# Designing a minibinder against EngB

The target was the bacterial probable GTP-binding protein EngB.

Target sequence: MAFSLSPDFLKSAQKATQFPADSGREVAFAGRSNSGKSTALNAITARRRLARTSKTPGRTQLINFFALEETCRLVDLPGYGYAKVAEAVRRQWRVLLEDYFRDRRSLSGLFITVDVRRGLNDLDQVMLSWSRAAKVPAAVLLTKADKLSRNAARQRQRQIAVTAPEDVPLILFSAPGHQGLEQAREQLLAWLDKTDDKAR

Starting minibinder: SEAEYLKAFIAKYQELFADPILTIDDVVELLLDDFDDPDTRKEIKKIKKEAKNKAEFGKKILKLLYEILAAIEAQ

Here is the predicted structure of the unmutated complex.
Amino acid sequence: MAFSLSPDFLKSAQKATQFPADSGREVAFAGRSNSGKSTALNAITARRRLARTSKTPGRTQLINFFALEETCRLVDLPGYGYAKVAEAVRRQWRVLLEDYFRDRRSLSGLFITVDVRRGLNDLDQVMLSWSRAAKVPAAVLLTKADKLSRNAARQRQRQIAVTAPEDVPLILFSAPGHQGLEQAREQLLAWLDKTDDKAR
Amino acid sequence: SEAEYLKAFIAKYQELFADPILTIDDVVELLLDDFDDPDTRKEIKKIKKEAKNKAEFGKKILKLLYEILAAIEAQ
Repeated sequence: MAFSLSPDFLKSAQKATQFPADSGREVAFAGRSNSGKSTALNAITARRRLARTSKTPGRTQLINFFALEETCRLVDLPGYGYAKVAEAVRRQWRVLLEDYFRDRRSLSGLFITVDVRRGLNDLDQVMLSWSRAAKVPAAVLLTKADKLSRNAARQRQRQIAVTAPEDVPLILFSAPGHQGLEQAREQLLAWLDKTDDKAR
Repeated sequence: SEAEYLKAFIAKYQELFADPILTIDDVVELLLDDFDDPDTRKEIKKIKKEAKNKAEFGKKILKLLYEILAAIEAQ
């Protein structure tokens, strides 16, 4: 399989009315703030940093869409976990994301980044439940696996598997060591497959 | 609410303190990822420096987290 991705920033959205046209296929990336989501996005795409939009402080509250060469997109969902504790903002975030998962027909896969040292949190489980309800396949990237010894990382992966949904793969992932990178790329490209997969 | 969120947060950190896979350094990194407030970050680093072992580190961090919760609930 030839790997060639050149994502370019398309737009940010705060509301469903601001989403780009719901055609083609897209894969979303979610995760707790500081879960390594930006690093995983950069490593998987291999082409360039999505840094300007991902690292701009005013954009952490937004859904960021990146166009690929064809009618495909990568979607950077806002980090969760609490950097902002205002309940009204958290409520709006939840409504925006719940609507996205429920209504977005082009959504074809979900990666959740999880620091392997933490494991899945309640919001990760909520995101997985929304993905399942929408029949969107998901996988967890257990990031920063290089922070643990190989045996400790595998032990943690098994511990996390106890609480994870059984149909969601857990991929040990490390950008510096290229661990799990090929597997993540293969999964991404499979979800973006241009052939008609199934009606949603 | 912010207080309910922080209580769940404290419970998660109690699990991390008990986790034999994680070192004090690991838990400090995770705490600093969660806290932006300079005073809280400074206190976390101070506790890391002072604690003799992971059990004492965990106890002192929990005290700090409950003090933050009390301050939020007093608002």

All structures and binding effects here are computed estimates that await experimental testing.

## The helices and the target's loops

The first trial combined Tyr5Ala in the binder's first helix with Asp26Asn in its second. Predicted recognition of EngB improved over the starting design. Tyr5 had lain against target Gly81 and Tyr82, hydrogen bonding to the Gly81 backbone, whereas alanine only grazed target Ala83. Asn26 stayed against target Arg117 but exchanged a salt bridge there for a hydrogen bond to the backbone of target Lys147. Binder Glu29 also settled against Lys147, and binder Tyr13 lost its hydrogen bond to target Arg118. Neither mutation could be credited alone, and both entered the template, the best design so far.

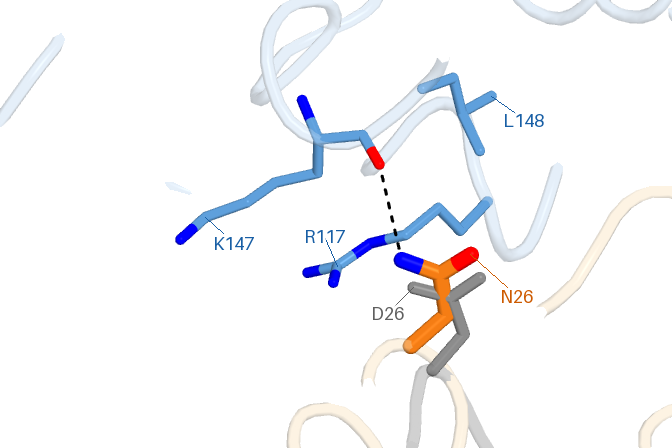
Asp26Asn near target Arg117, Lys147 and Leu148, with the old side chain gray, the new one orange and target residues blue. Here and below, any dashes link polar atoms that lie close in one sampled model; the text follows the consensus of the predictions, so the two can differ.

Next came Lys12Glu, in the first helix. Modelled binding improved, and the mutation joined the template. Lysine had found no steady partner, while glutamate formed salt bridges with target Arg32 and Arg118. The gain probably came from replacing a positive charge with a negative one beside these arginines.

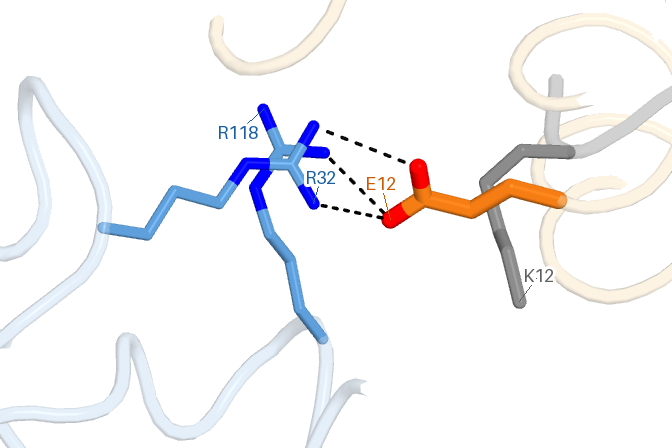
Lys12Glu beside target Arg32 and Arg118.

Following Phe9Met and Asn26Ser, the binder was expected to hold EngB about as tightly as the template, which was retained. In the first helix, methionine took over phenylalanine's packing against target Tyr82. Ser26 lost the bond to target Lys147 and hardly reached Arg117, but binder Glu2 gained contacts with target Tyr82 and Lys84, perhaps compensating.

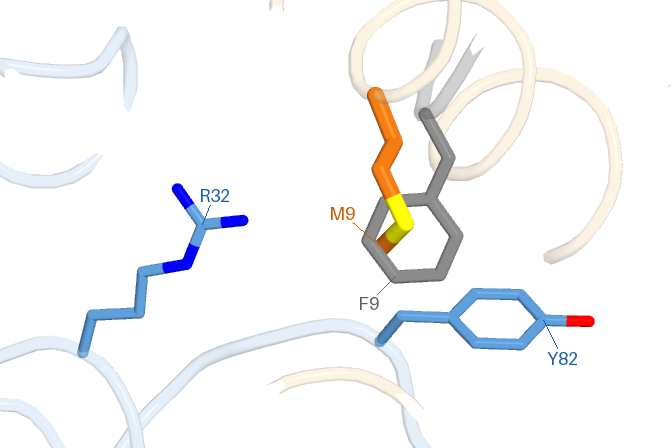
Phe9Met with target Arg32 and Tyr82.

## The connecting loop and the second helix

Ile21Ser, in the loop between these helices, was computed to reduce affinity and was dropped. Isoleucine had nestled against target Leu148, Gln155 and Arg156, while serine touched only Ala152. The links from binder Asn26 to target Lys147 and binder Asp33 to target Lys144 also disappeared, suggesting that a nonpolar side chain here helped seat the second helix.

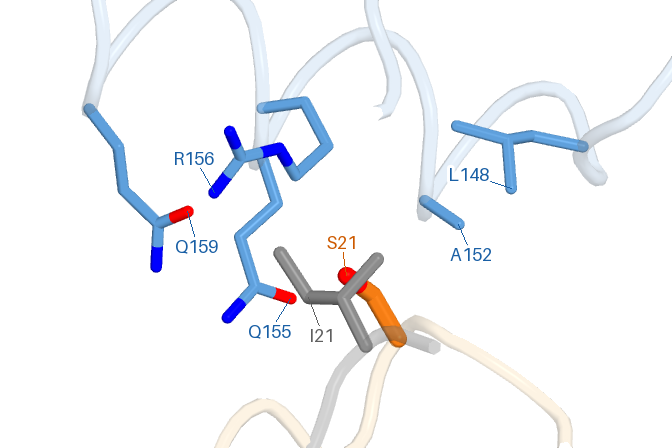
Ile21Ser among target Leu148, Ala152, Gln155 and Arg156.

The variant with Phe9Tyr and Asp33Lys was predicted to lose a great deal of affinity and was set aside. It could not be placed reliably on EngB, so its contacts were unknown. In the template, Asp33 of the second helix touched target Asn34 and formed a salt bridge with Lys144, despite lying near the target's acidic Asp115. A lysine might have repelled Lys144, although Tyr9 could also have contributed.

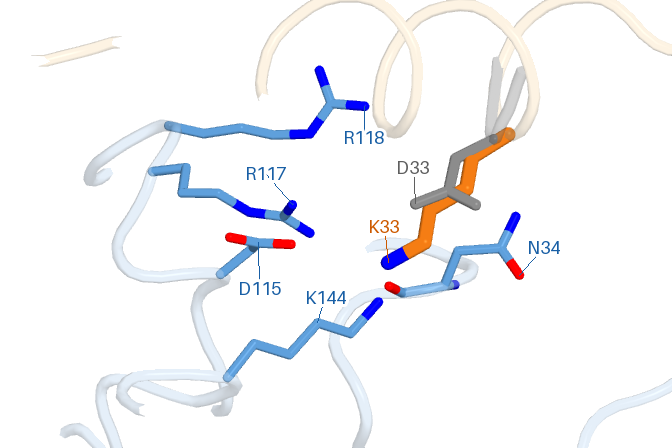
Asp33Lys overlaid on the template's pose, near target Asn34, Asp115 and Lys144.

With Phe9Leu and Ile21Val, modelled recognition roughly equalled the template's, so neither was adopted. Leu9 still rested on target Tyr82. Val21 kept isoleucine's partners and added target Ala152. Unlike serine, valine is branched and nonpolar, which may have been enough for this patch.

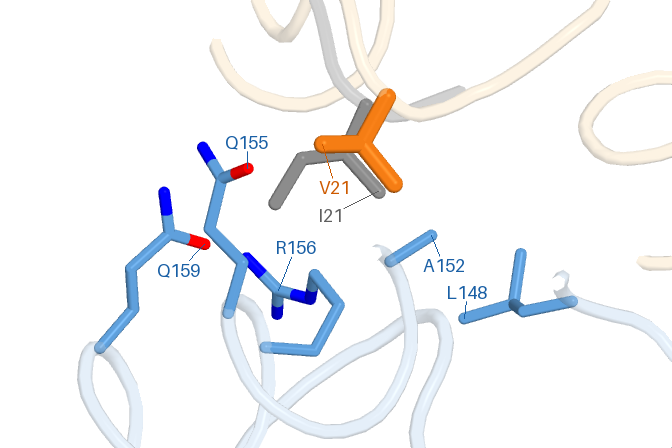
Ile21Val among target Leu148, Ala152, Gln155 and Arg156.

The next trial paired Phe9Thr with Leu30Arg. Predicted binding was severely impaired, and the template stood. No trustworthy bound structure emerged. Leu30, in the second helix, had lain against target Arg117 and Arg118, a plausibly hostile place for another positive charge. The small, polar Thr9 may also have covered target Tyr82 poorly.

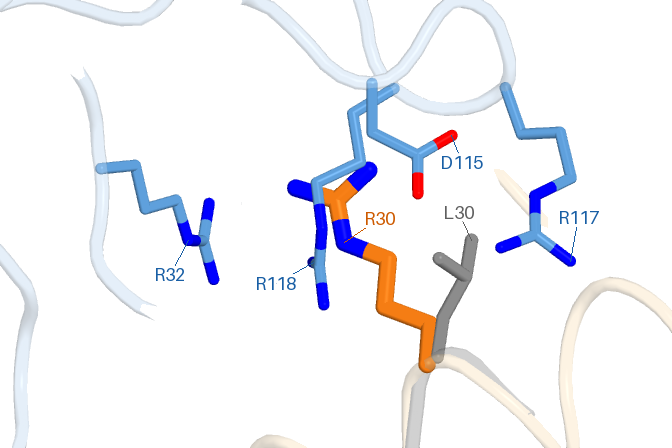
Leu30Arg overlaid on the template's pose, near target Arg32, Asp115, Arg117 and Arg118.

After Glu29Asp and Asp34Glu, both in the second helix, the binder was expected to bind far less tightly, and the pair was rejected. The shorter Asp29 kept the salt bridge to target Arg117 but lost that to Lys147. Glu34 still paired with target Arg32 and Arg118. Meanwhile, binder Phe9 left target Tyr82, and binder Leu30 lost its backbone hydrogen bond to Arg118. Since the charges were unchanged, side-chain length apparently mattered at one or both positions.

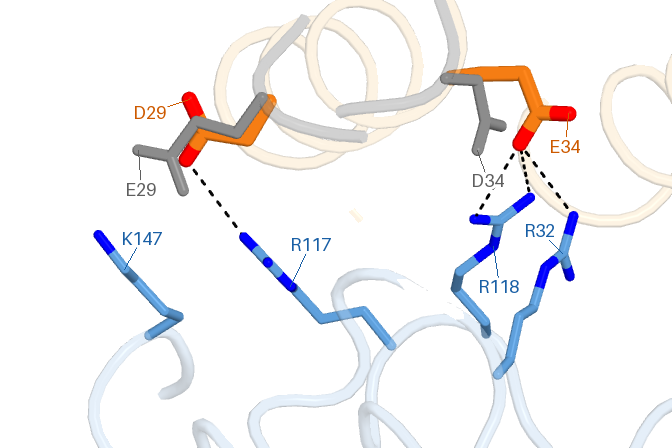
Glu29Asp and Asp34Glu with target Arg32, Arg117, Arg118 and Lys147.

## Around the target's arginines

Glu12Gln, tested alone, lowered computed affinity and was not kept. Glutamine is about the size of glutamate but neutral, and it offered a hydrogen bond to target Arg118 in place of the salt bridges to Arg32 and Arg118. This pointed to charge as the useful feature of Glu12.

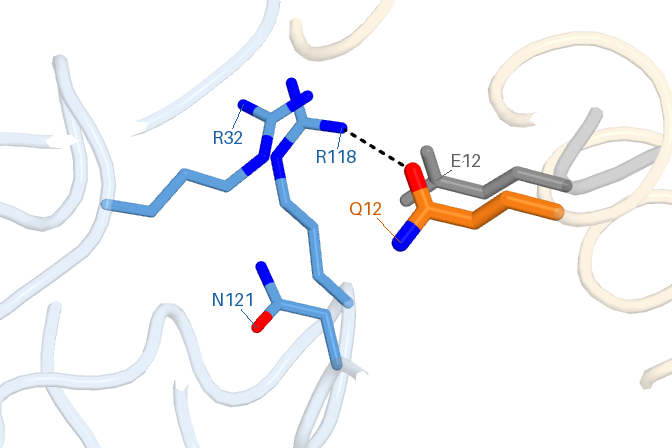
Glu12Gln with target Arg32, Arg118 and Asn121.

The variant carrying Glu12Asp and Leu22Lys was predicted to lose much of its affinity and was discarded. Its position on the target was too uncertain to interpret. Aspartate kept the charge but may have lacked glutamate's reach. In the connecting loop, lysine put a positive charge where Leu22 had leaned on target Arg117. Either could have been responsible.

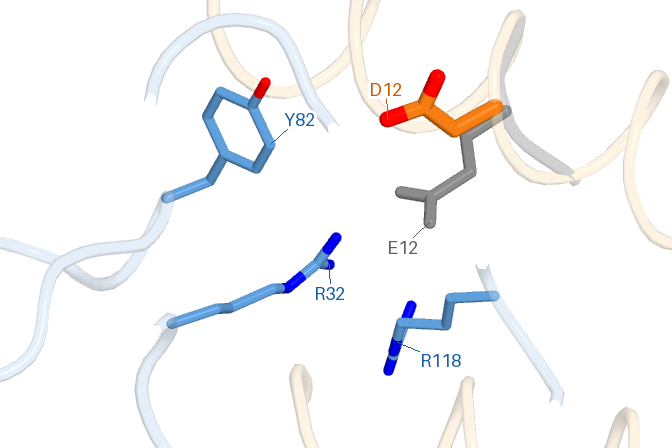
Glu12Asp overlaid on the template's pose, near target Arg32, Tyr82 and Arg118.

With Leu22Phe and Asn26Asp, predicted recognition was far poorer than in the template, which stayed in place. Phe22 still contacted target Arg117, and Asp26 regained its original salt bridge there, but the bond to the target's Lys147 backbone vanished and the binder shifted. Asparagine's side chain can donate a hydrogen bond, which aspartate's cannot. That difference, the bulkier ring at 22, or both might have moved the binder.

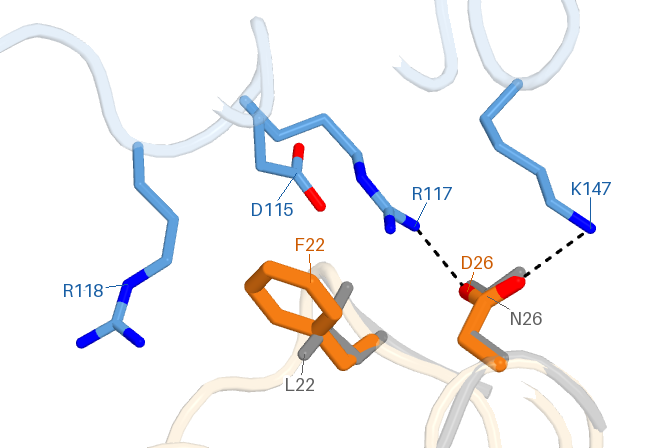
Leu22Phe and Asn26Asp near target Arg117, Arg118 and Lys147, with the old binder overlaid on the new pose.

## The first helix and the binder's loops

Phe9Leu was then tried with Asp19Asn. Modelled binding improved, and both mutations entered the template. Leu9 maintained the contact with target Tyr82. In the connecting loop, Asn19 traded a salt bridge with target Arg156 for a hydrogen bond to Gln159. Phe9Leu had made little difference alongside Ile21Val, which hinted at a role for Asn19, but that mutation was never tested alone. The contacts did not readily explain the gain.

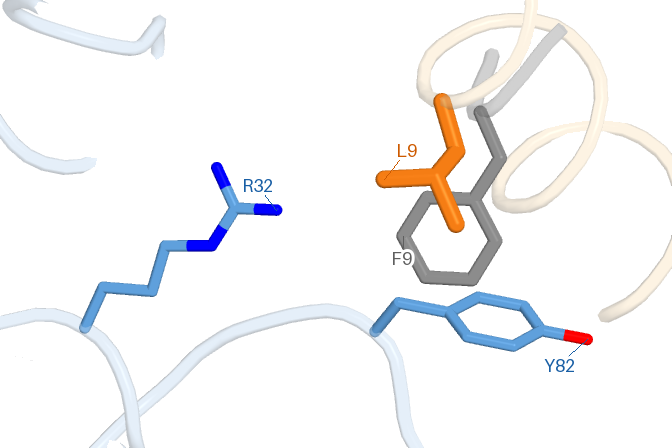
Phe9Leu with target Arg32 and Tyr82.

Following Glu12Gln and Leu16Glu, both in the first helix, the binder was expected to hold EngB much less tightly, and neither was kept. Gln12 again gave up the salt bridges, this time hydrogen bonding to target Arg32. Leu16 had only brushed target Arg117, Arg118 and Arg156, and glutamate merely skimmed Arg117 and Arg118. The loss exceeded that of Glu12Gln alone on the previous template, suggesting an added cost from Glu16 that its contacts left unexplained.

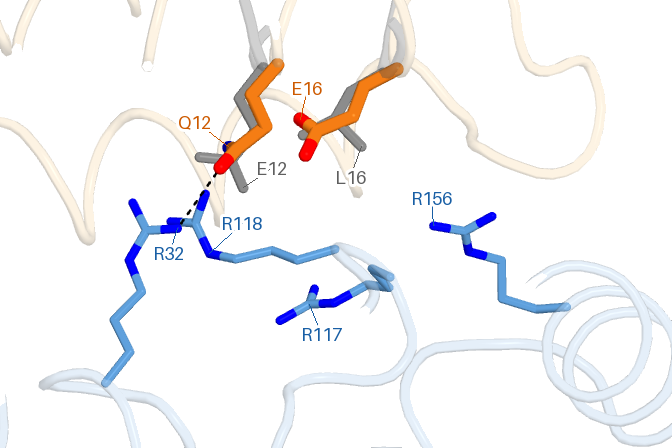
Glu12Gln and Leu16Glu with target Arg32, Arg117, Arg118 and Arg156.

Glu12Leu together with Phe35Tyr sharply reduced computed affinity, leaving the template unchanged. Leu12 lay against target Arg118 but could form no salt bridges. In the loop after the second helix, Phe35 had packed against target Tyr82, which tyrosine scarcely touched. The outcome fitted a preference for glutamate at 12, though weaker packing at 35 may have shared the blame.

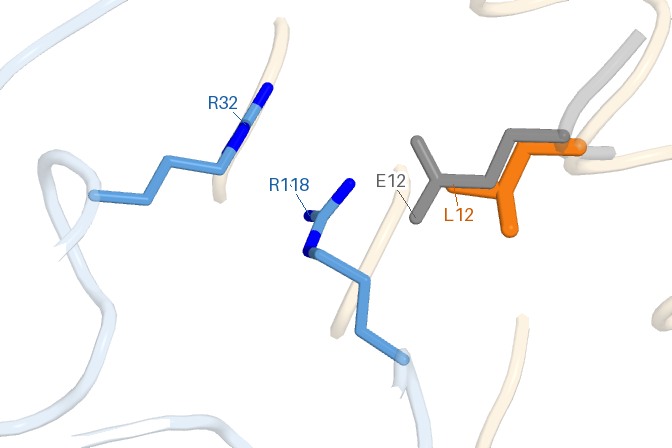
Glu12Leu beside target Arg32 and Arg118.

The variant with Leu22Val and Leu30Val was predicted to keep roughly the template's affinity and did not replace it. Val22 only grazed target Arg117. Val30 stayed against target Arg118 but lost the backbone hydrogen bond and the Arg117 contact, while binder Ile21 gained packing against target Gln159. Smaller nonpolar residues thus seemed tolerable at these positions.

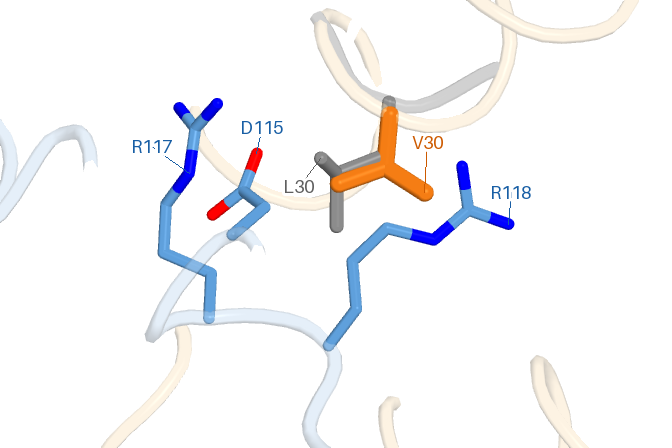
Leu30Val with target Asp115, Arg117 and Arg118.

## The whole interface

The best design carried Tyr5Ala, Phe9Leu, Lys12Glu, Asp19Asn and Asp26Asn. Its predicted binding was far better than the starting design's, and its interface was modelled with confidence.

Final sequence: SEAEALKALIAEYQELFANPILTIDNVVELLLDDFDDPDTRKEIKKIKKEAKNKAEFGKKILKLLYEILAAIEAQ

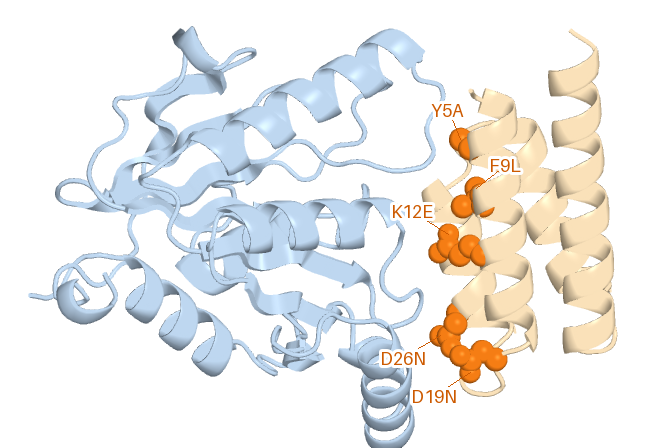
The final complex, with EngB pale blue, the binder pale orange and side chains that differ from the start as orange spheres.

The predictions favored acidic side chains placed to meet EngB's basic residues: binder Glu12 and Asp34 at target Arg32 and Arg118, Glu29 at Arg117 and Lys147, and Asp33 at Lys144. The evidence was cleanest for Glu12. More acid was not always better, since the best design had neutral asparagines at 19 and 26, hydrogen bonding to target Gln159 and the Lys147 backbone.

They also favored nonpolar packing: binder leucine, phenylalanine or methionine at 9 and phenylalanine at 35 against target Tyr82, isoleucine or valine at 21 by target Leu148, and leucine or valine at 22 and 30 near target Arg117 and Arg118.

The clearest things to avoid were serine at 21 and losing the negative charge at 12. Paired mutations argued less directly against positive charges at 22, 30 and 33, a bulky ring at 22, an acid at 16, and altered acid lengths at 29 and 34.